Tuning a nanobody against ribosome-binding factor A

This site on ribosome-binding factor A from Succinivibrionaceae poses a mixed chemical problem. Positively charged arginines lie among aromatic rings, small helical residues and exposed loop backbone, so a binder must cover nonpolar surface without stranding charges or hydrogen-bonding groups.

Target sequence: MPAKKSYGRNERVAAAVRRELADVLQNELKDPRVKNATITEVDVSPDLRNARVYISFLTDDEEEIKSAMTGLKSAKGFLRSQLAARLNLRYMPQLDLRYDSLVTESMKIDALIRKGLHKD

Starting nanobody: EVQLLESGGGEVQPGGSLRLSCAASGFTSDEYDDSWYRQAPGKQREWVSVIDSDGRIQYAESVKGRFTISRDNAKNTLYLQMSSLRAEDTAVYYCVRLQKDEDDDYGGWEQYWGQGTLVTVKP

Structure prediction before any mutation:
Amino acid sequence: MPAKKSYGRNERVAAAVRRELADVLQNELKDPRVKNATITEVDVSPDLRNARVYISFLTDDEEEIKSAMTGLKSAKGFLRSQLAARLNLRYMPQLDLRYDSLVTESMKIDALIRKGLHKD
Amino acid sequence: EVQLLESGGGEVQPGGSLRLSCAASGFTSDEYDDSWYRQAPGKQREWVSVIDSDGRIQYAESVKGRFTISRDNAKNTLYLQMSSLRAEDTAVYYCVRLQKDEDDDYGGWEQYWGQGTLVTVKP
Repeated sequence: MPAKKSYGRNERVAAAVRRELADVLQNELKDPRVKNATITEVDVSPDLRNARVYISFLTDDEEEIKSAMTGLKSAKGFLRSQLAARLNLRYMPQLDLRYDSLVTESMKIDALIRKGLHKD
Repeated sequence: EVQLLESGGGEVQPGGSLRLSCAASGFTSDEYDDSWYRQAPGKQREWVSVIDSDGRIQYAESVKGRFTISRDNAKNTLYLQMSSLRAEDTAVYYCVRLQKDEDDDYGGWEQYWGQGTLVTVKP
């Protein structure tokens, strides 16, 4: 076993964060700016202090994306409190909420292809 | 030496009111979230309300409009004003603080729970 306490522990915490946070976003967060939020990846650092959460939305509208991210960041305390209790974590990793531009970039590429335009 | 101490629980009739208090002591950070949770006998623990480090407030749908969370930072005390109480509000109520870790090379938050105060709403 590696000297980092246990094999795959940060991966197990990341999976749990992904599952529970998805439920919170779908069922508990009532901010109307946050629509169709999807967690695309969760990375938890080996020391379990940081959880980076990548989030996408079903839109390519930059103003809707900005508004949704503002809503998520304003709810950060709610999100971390819900997660800490659900996971029974004495030490809750800091949530680092990131917009996942790969989904939006894929939408833009698909639109350009449909219009016969070159990729940017 | 960190402590959260709830008080104000008791027995009340349906439709009645209670005010819960949670005194916090020994905390050194000025960044913290404060929450109320409850657990009825034989049930899973349920989130009730939160007031985060920025003062933003949220409620569970089941208590919205009936419960009011507030915090007095000068007294380091969290409150839950409960009104229009129903039998299904019977539970042990817990005060919970999530305090920003001051040794925060990566950041993180420590979770602390009080011992709880019992609220009983007669059927």

All structures and binding effects here are computed, and only experiments could confirm them. Numbering is sequential along each chain, not by an antibody scheme. Each trial mutates the working design, the best nanobody so far, within its binding loops (CDR1 to CDR3).

1. Asp33Ser shortens a CDR1 residue that forms a salt bridge with target Arg80 and a hydrogen bond with Ser81. The variant ranks far worse. No reliable binding pose emerges, suggesting that the charge pair anchors the nanobody on this helix.

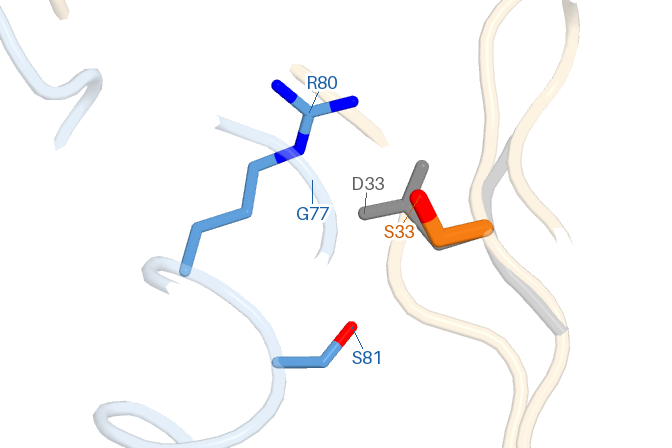
Asp33Ser is overlaid on the earlier pose, with the old side chain gray, the new one orange and target Gly77, Arg80 and Ser81 blue. Each close-up shows one of several predicted models, with close polar atoms joined by dashes; a bond that most other predictions lack is treated as absent in the text.

2. Asp33Gln changes the same partner of target Arg80. In CDR3, Asp101Glu lengthens a residue hydrogen-bonded to target Tyr91, and Gly107Tyr enlarges one that grazes Arg49, Tyr91 and Gln94. Together they rank far worse, and the complex cannot be modelled confidently. Losing the charge at 33 is a plausible cause, though not isolated.

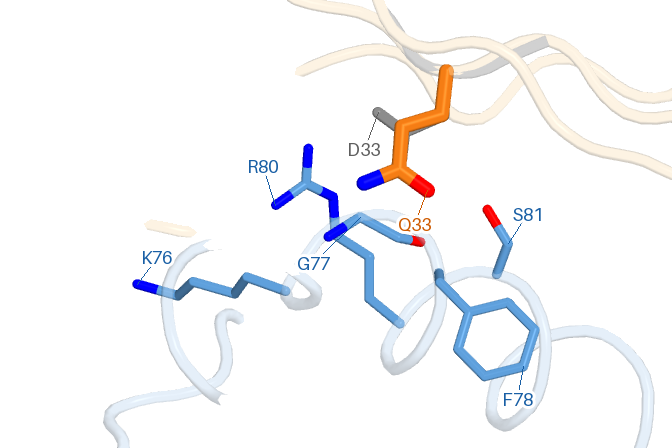
Asp33Gln is overlaid near target Arg80 and Ser81.

3. Asp33Asn replaces the carboxylate facing target Arg80 and Ser81 with a similarly sized amide. This ranks far worse, again without a dependable pose. Since shape is nearly preserved, the negative charge is probably what matters.

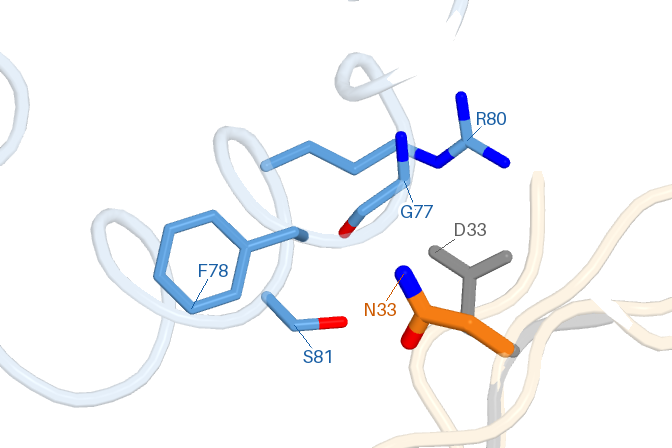
Asp33Asn is overlaid beside target Arg80 and Ser81.

4. Gln58Tyr puts an aromatic ring in CDR2, where glutamine rests against target Phe78. It ranks better and becomes the working design. Tyrosine covers target Ala75 as well as Phe78 and hydrogen-bonds to the Ser74 backbone, while binder Trp47 and Val50 gain contacts with target Ser81. Fuller coverage of the helix may explain the gain.

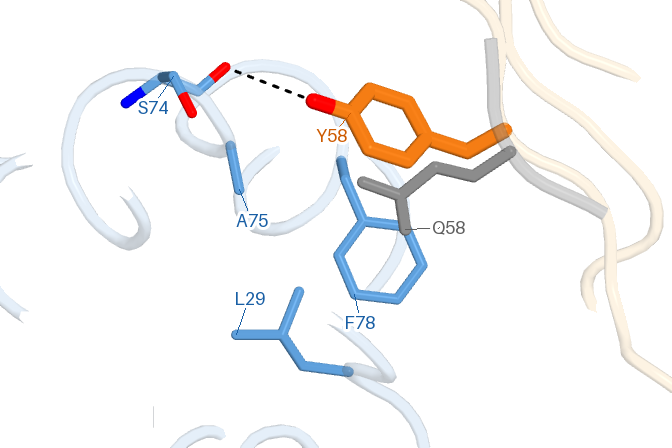
Gln58Tyr appears with target Ser74, Ala75 and Phe78.

5. Arg56Asn changes a CDR2 residue lying against target Ser74. In CDR3, Asp105Pro replaces a residue with no steady contact, and Tyr106Gly removes a ring that brushes target Arg49, Asn50 and Gln94. The combination ranks better, and all three mutations are carried forward. Asn56 hydrogen-bonds to the Ser74 backbone, while Pro105 and Gly106 only skim the target. Binder Ser53 and Lys100 gain hydrogen bonds to target Arg80 and Gln94, although Trp47 and Val50 let go of Ser81. The loops may fit more comfortably, but no single mutation can take credit.

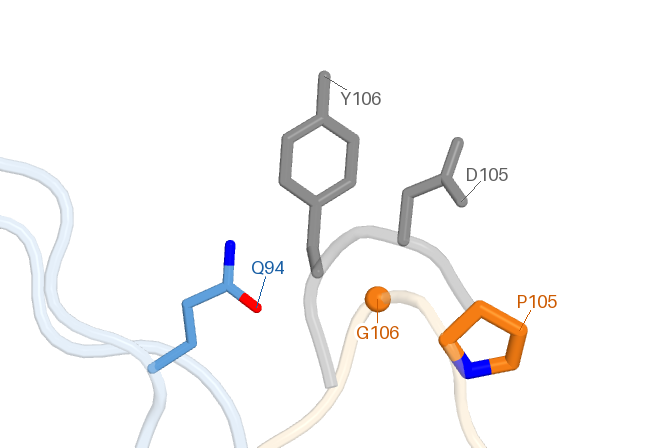
Tyr106Gly and Asp105Pro appear with target Gln94.

6. Leu98Gly removes a CDR3 side chain nestled against target Arg80 and Ala84. The result ranks far worse. The pose shifts, leaving Gly98 in faint contact with target Ser74, and binder Asp52, Ser53 and Lys100 lose contacts. Leucine's bulk probably helps seat the nanobody.

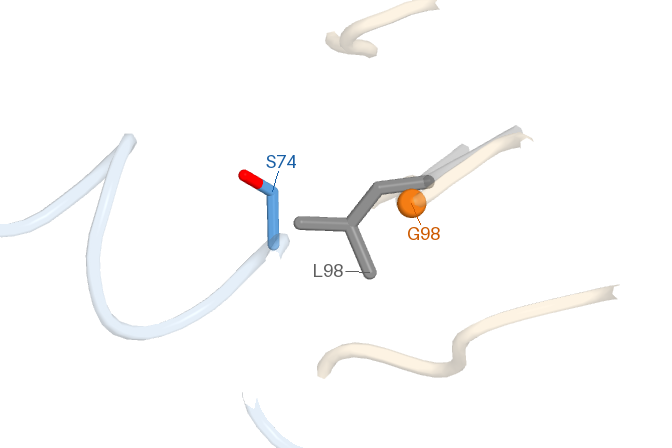
Leu98Gly appears with target Ser74, the old binder overlaid on the new pose.

7. Val50Asp places a charge where CDR2 meets target Phe78. Gly108Ile changes a CDR3 residue whose backbone hydrogen-bonds to target Tyr91, and Gln111Met replaces one bonded to the backbone of Ala84, Ala85 and Leu89. This set ranks far worse and yields no credible pose. Burying a charge, crowding the loop or losing the amide's bonds could each contribute.

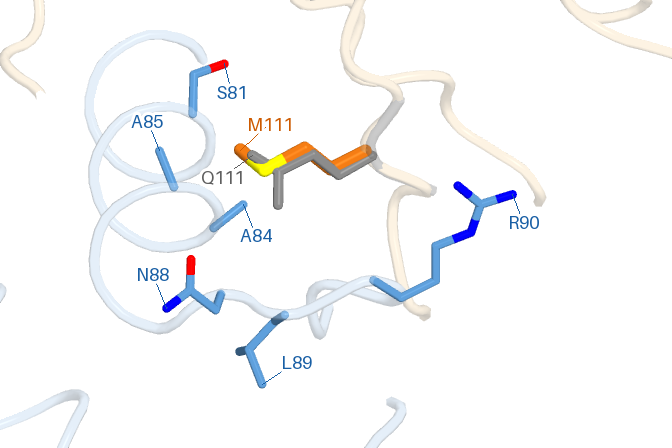
Gln111Met is overlaid near target Ala84, Ala85, Leu89 and Arg90.

8. Ser35Thr enlarges a CDR1 residue grazing target Ser81, Tyr58Leu replaces the ring on Ala75 and Phe78, and Gly108Glu adds a side chain beside Tyr91. The variant ranks far worse. All three new residues pack against those partners, but position 108 loses its backbone hydrogen bond, and binder Ser53 and Gln111 also lose bonds. A disturbed CDR3 is one possible cause.

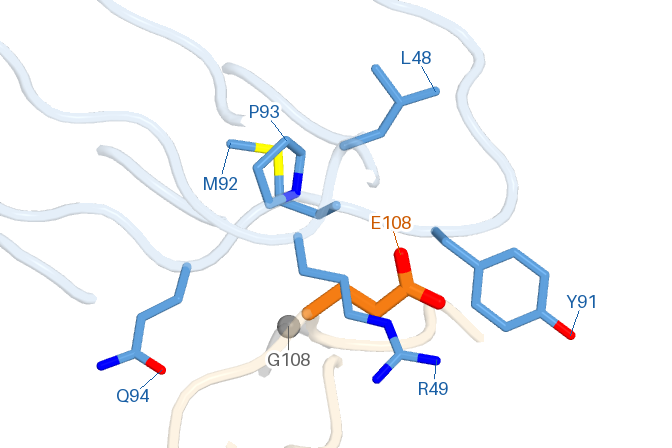
Gly108Glu appears with target Arg49, Tyr91 and Met92.

9. Gly108Thr alone changes the glycine bonded to target Tyr91. It ranks worse. Threonine meets target Arg49 and Met92, and binder Glu110 gains a salt bridge to Arg90, but the Tyr91 bond disappears, as does that from binder Lys100 to Gln94. Glycine likely permits a backbone shape that larger residues disfavor.

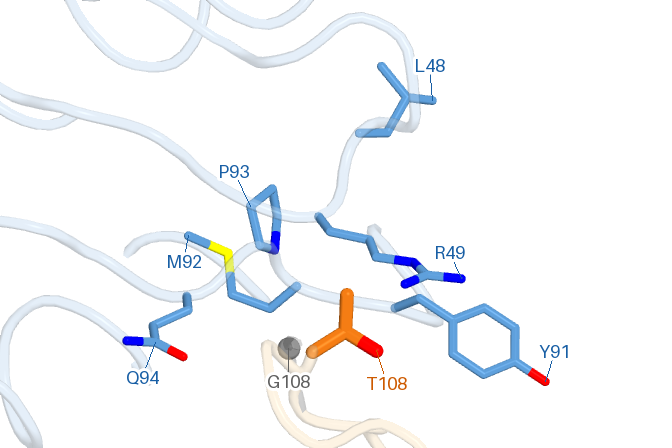
Gly108Thr is shown with target Arg49, Tyr91 and Met92.

10. Ser53Arg and Lys100Val replace the hydrogen-bond partners of target Arg80 and Gln94, while Tyr58Trp enlarges the ring on Ala75 and Phe78. These rank far worse. Tryptophan additionally reaches target Gly77, but Val100 has no lasting contact and Arg53 brings positive charge close to Arg80. Repulsion and lost bonds probably outweigh the added packing.

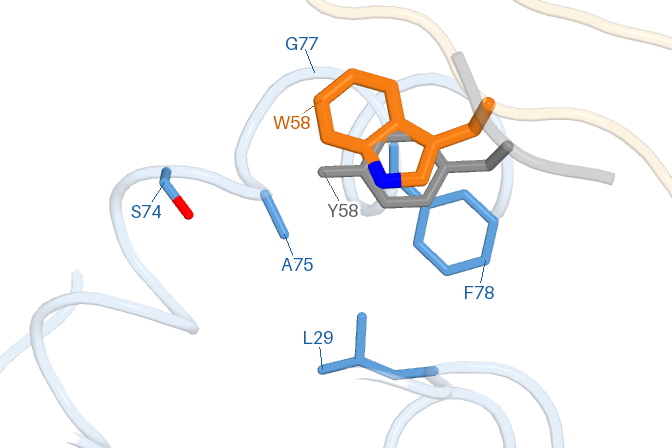
Tyr58Trp appears with target Ala75, Gly77 and Phe78.

11. Leu98Asp puts an acid where leucine lies against target Arg80 and Ala84. It ranks far worse, with no trustworthy pose. Despite the nearby positive charge, this position seems to need nonpolar bulk, consistent with the glycine result.

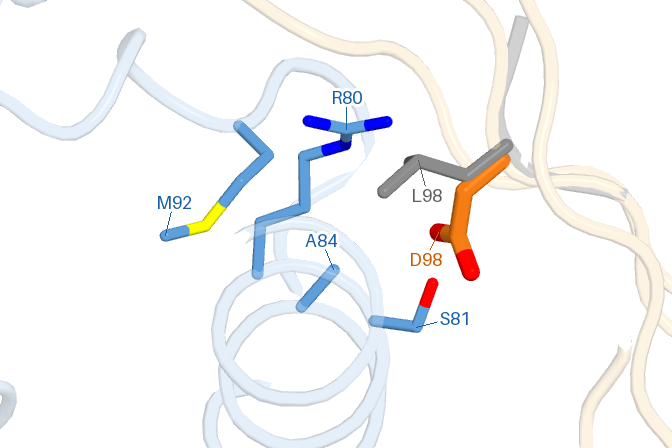
Leu98Asp is overlaid near target Arg80 and Ala84.

12. Gln99Glu changes a CDR3 residue without steady contacts, Gly106Ala one that skims target Arg49 and Gln94, and Gly108Thr the backbone partner of Tyr91. The trio ranks worse. Contacts at 99 and 106 are unchanged, while Thr108 trades the Tyr91 bond for packing against Arg49. The resemblance to trial 9 points to threonine as the main cost.

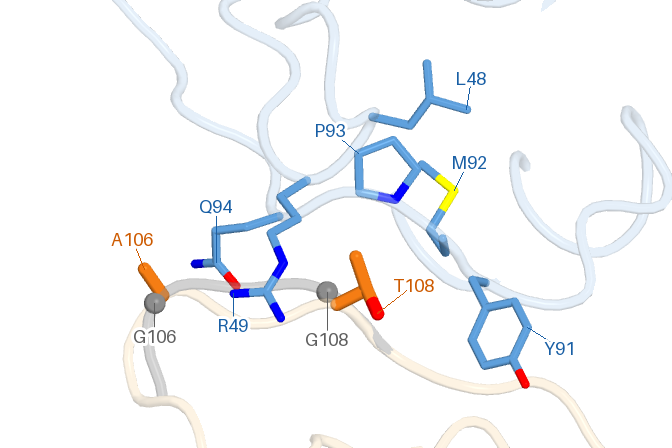
Gly108Thr and Gly106Ala appear with target Arg49, Tyr91 and Gln94.

13. Gly107Gln adds a side chain where CDR3 lightly touches target Arg49, Tyr91 and Gln94. The design ranks far worse. Glutamine leans on Arg49 and contacts with target Ser81 increase, but binder Ser53, Lys100 and Gln111 lose hydrogen bonds. Accommodating it may distort the wider interface.

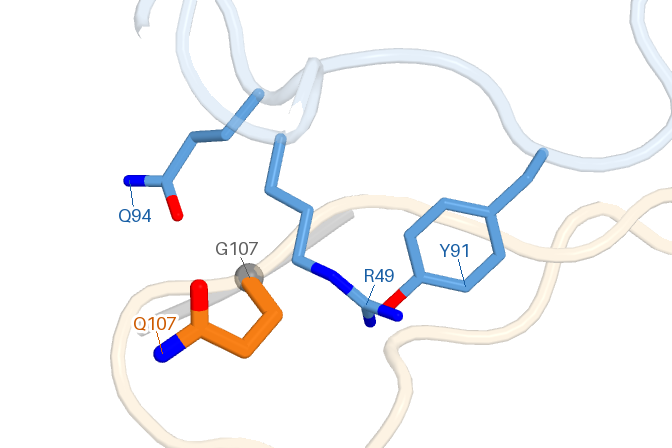
Gly107Gln is shown with target Arg49, Tyr91 and Gln94.

14. Asp101Asn neutralizes a CDR3 residue that now forms a salt bridge with target Arg49 and rests on Tyr91. It ranks far worse. Asparagine loses the bridge and scarcely reaches Tyr91, suggesting that this charge pair is another anchor.

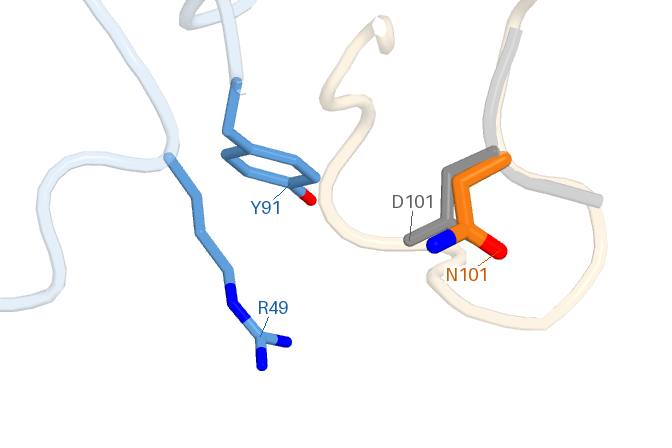
Asp101Asn appears with target Arg49 and Tyr91.

15. Tyr58Gln removes the ring on target Ala75 and Phe78, Gly106Asp adds an acid near Arg49 and Gln94, and Glu110Lys reverses a charge lying against Tyr91. The ranking is about the same, and the working design stays. Gln58 keeps only Phe78, Asp106 and Lys110 make glancing contacts, and binder Leu98 gains target Met92. Something may offset the loss of tyrosine, but the contacts do not establish what.

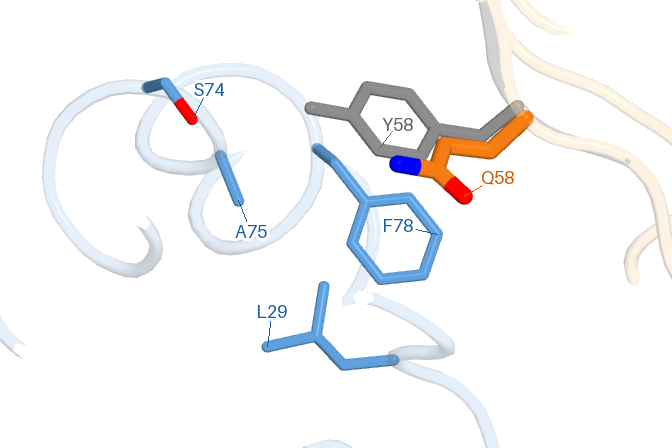
Tyr58Gln is shown with target Ser74, Ala75 and Phe78.

16. Gly106Ala alone adds a methyl group to a residue skimming target Arg49 and Gln94. Its rank is essentially unchanged, and glycine is retained. Alanine makes the same light contacts, so this position appears more tolerant than 107 or 108.

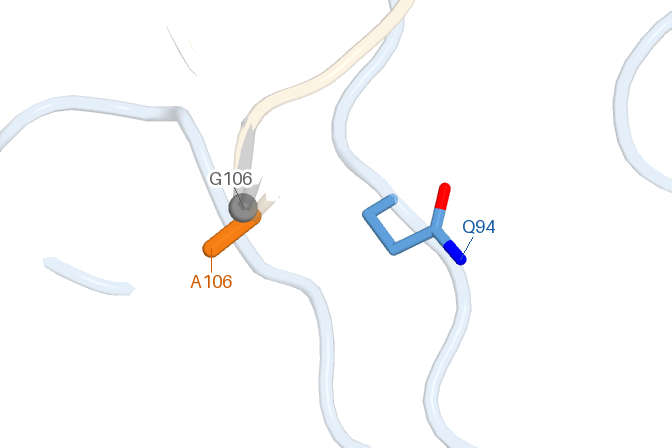
Gly106Ala appears with target Gln94.

17. Asp52Ala trims a CDR2 residue on target Gly77, Leu98Met alters the contact with Arg80 and Ala84, and Trp109Val removes a CDR3 ring lying on Arg80. Together they rank far worse. Val109 keeps Arg80 and its backbone bond to target Met92 and adds Gln94, but Ala52 hardly reaches Gly77 and Met98 loses Ala84. Looser packing along the helix is a likely cause, with individual shares unknown.

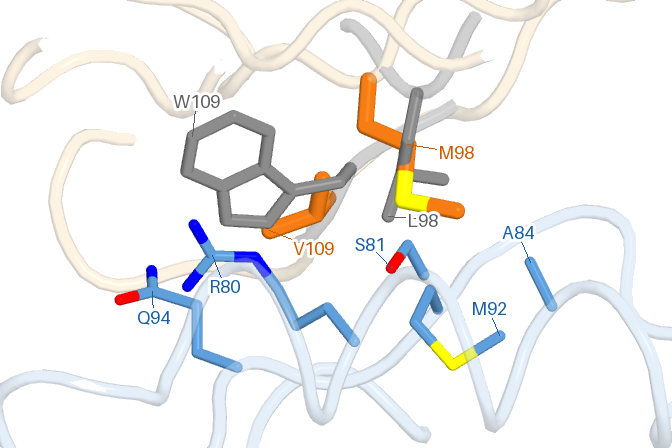
Trp109Val and Leu98Met appear with target Arg80, Ala84, Met92 and Gln94.

The best design is that of trial 5, carrying Arg56Asn, Gln58Tyr, Asp105Pro and Tyr106Gly. It ranks far better than the start, and its predicted interface is moderately confident.

Final nanobody: EVQLLESGGGEVQPGGSLRLSCAASGFTSDEYDDSWYRQAPGKQREWVSVIDSDGNIYYAESVKGRFTISRDNAKNTLYLQMSSLRAEDTAVYYCVRLQKDEDDPGGGWEQYWGQGTLVTVKP

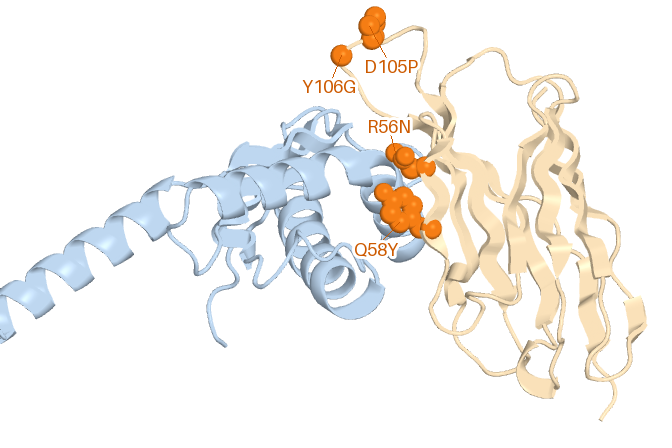
The final complex shows the target in pale blue, the binder in pale orange and the mutated side chains as orange spheres.

The predictions favor a binder that meets this target's arginines with well-placed acids: Asp33 against target Arg80, and Asp101 against Arg49, which binder Asp104 also bridges. Along the helix they favor nonpolar cover, with Leu98 on target Arg80 and Ala84, and Trp47, Val50 and Tyr58 around Phe78. Tyrosine helps at 58, although one combination does about as well without it.

At the target's loop, the favored design keeps Gly107 and Gly108 small, while Trp109 and Gln111 hydrogen-bond to target backbone, though neither of these two is tested alone. Position 106 has some freedom. The predictions argue against neutralizing Asp33 or Asp101, removing or charging the side chain at 98, enlarging 107 or 108, and probably against placing positive charge beside target Arg80.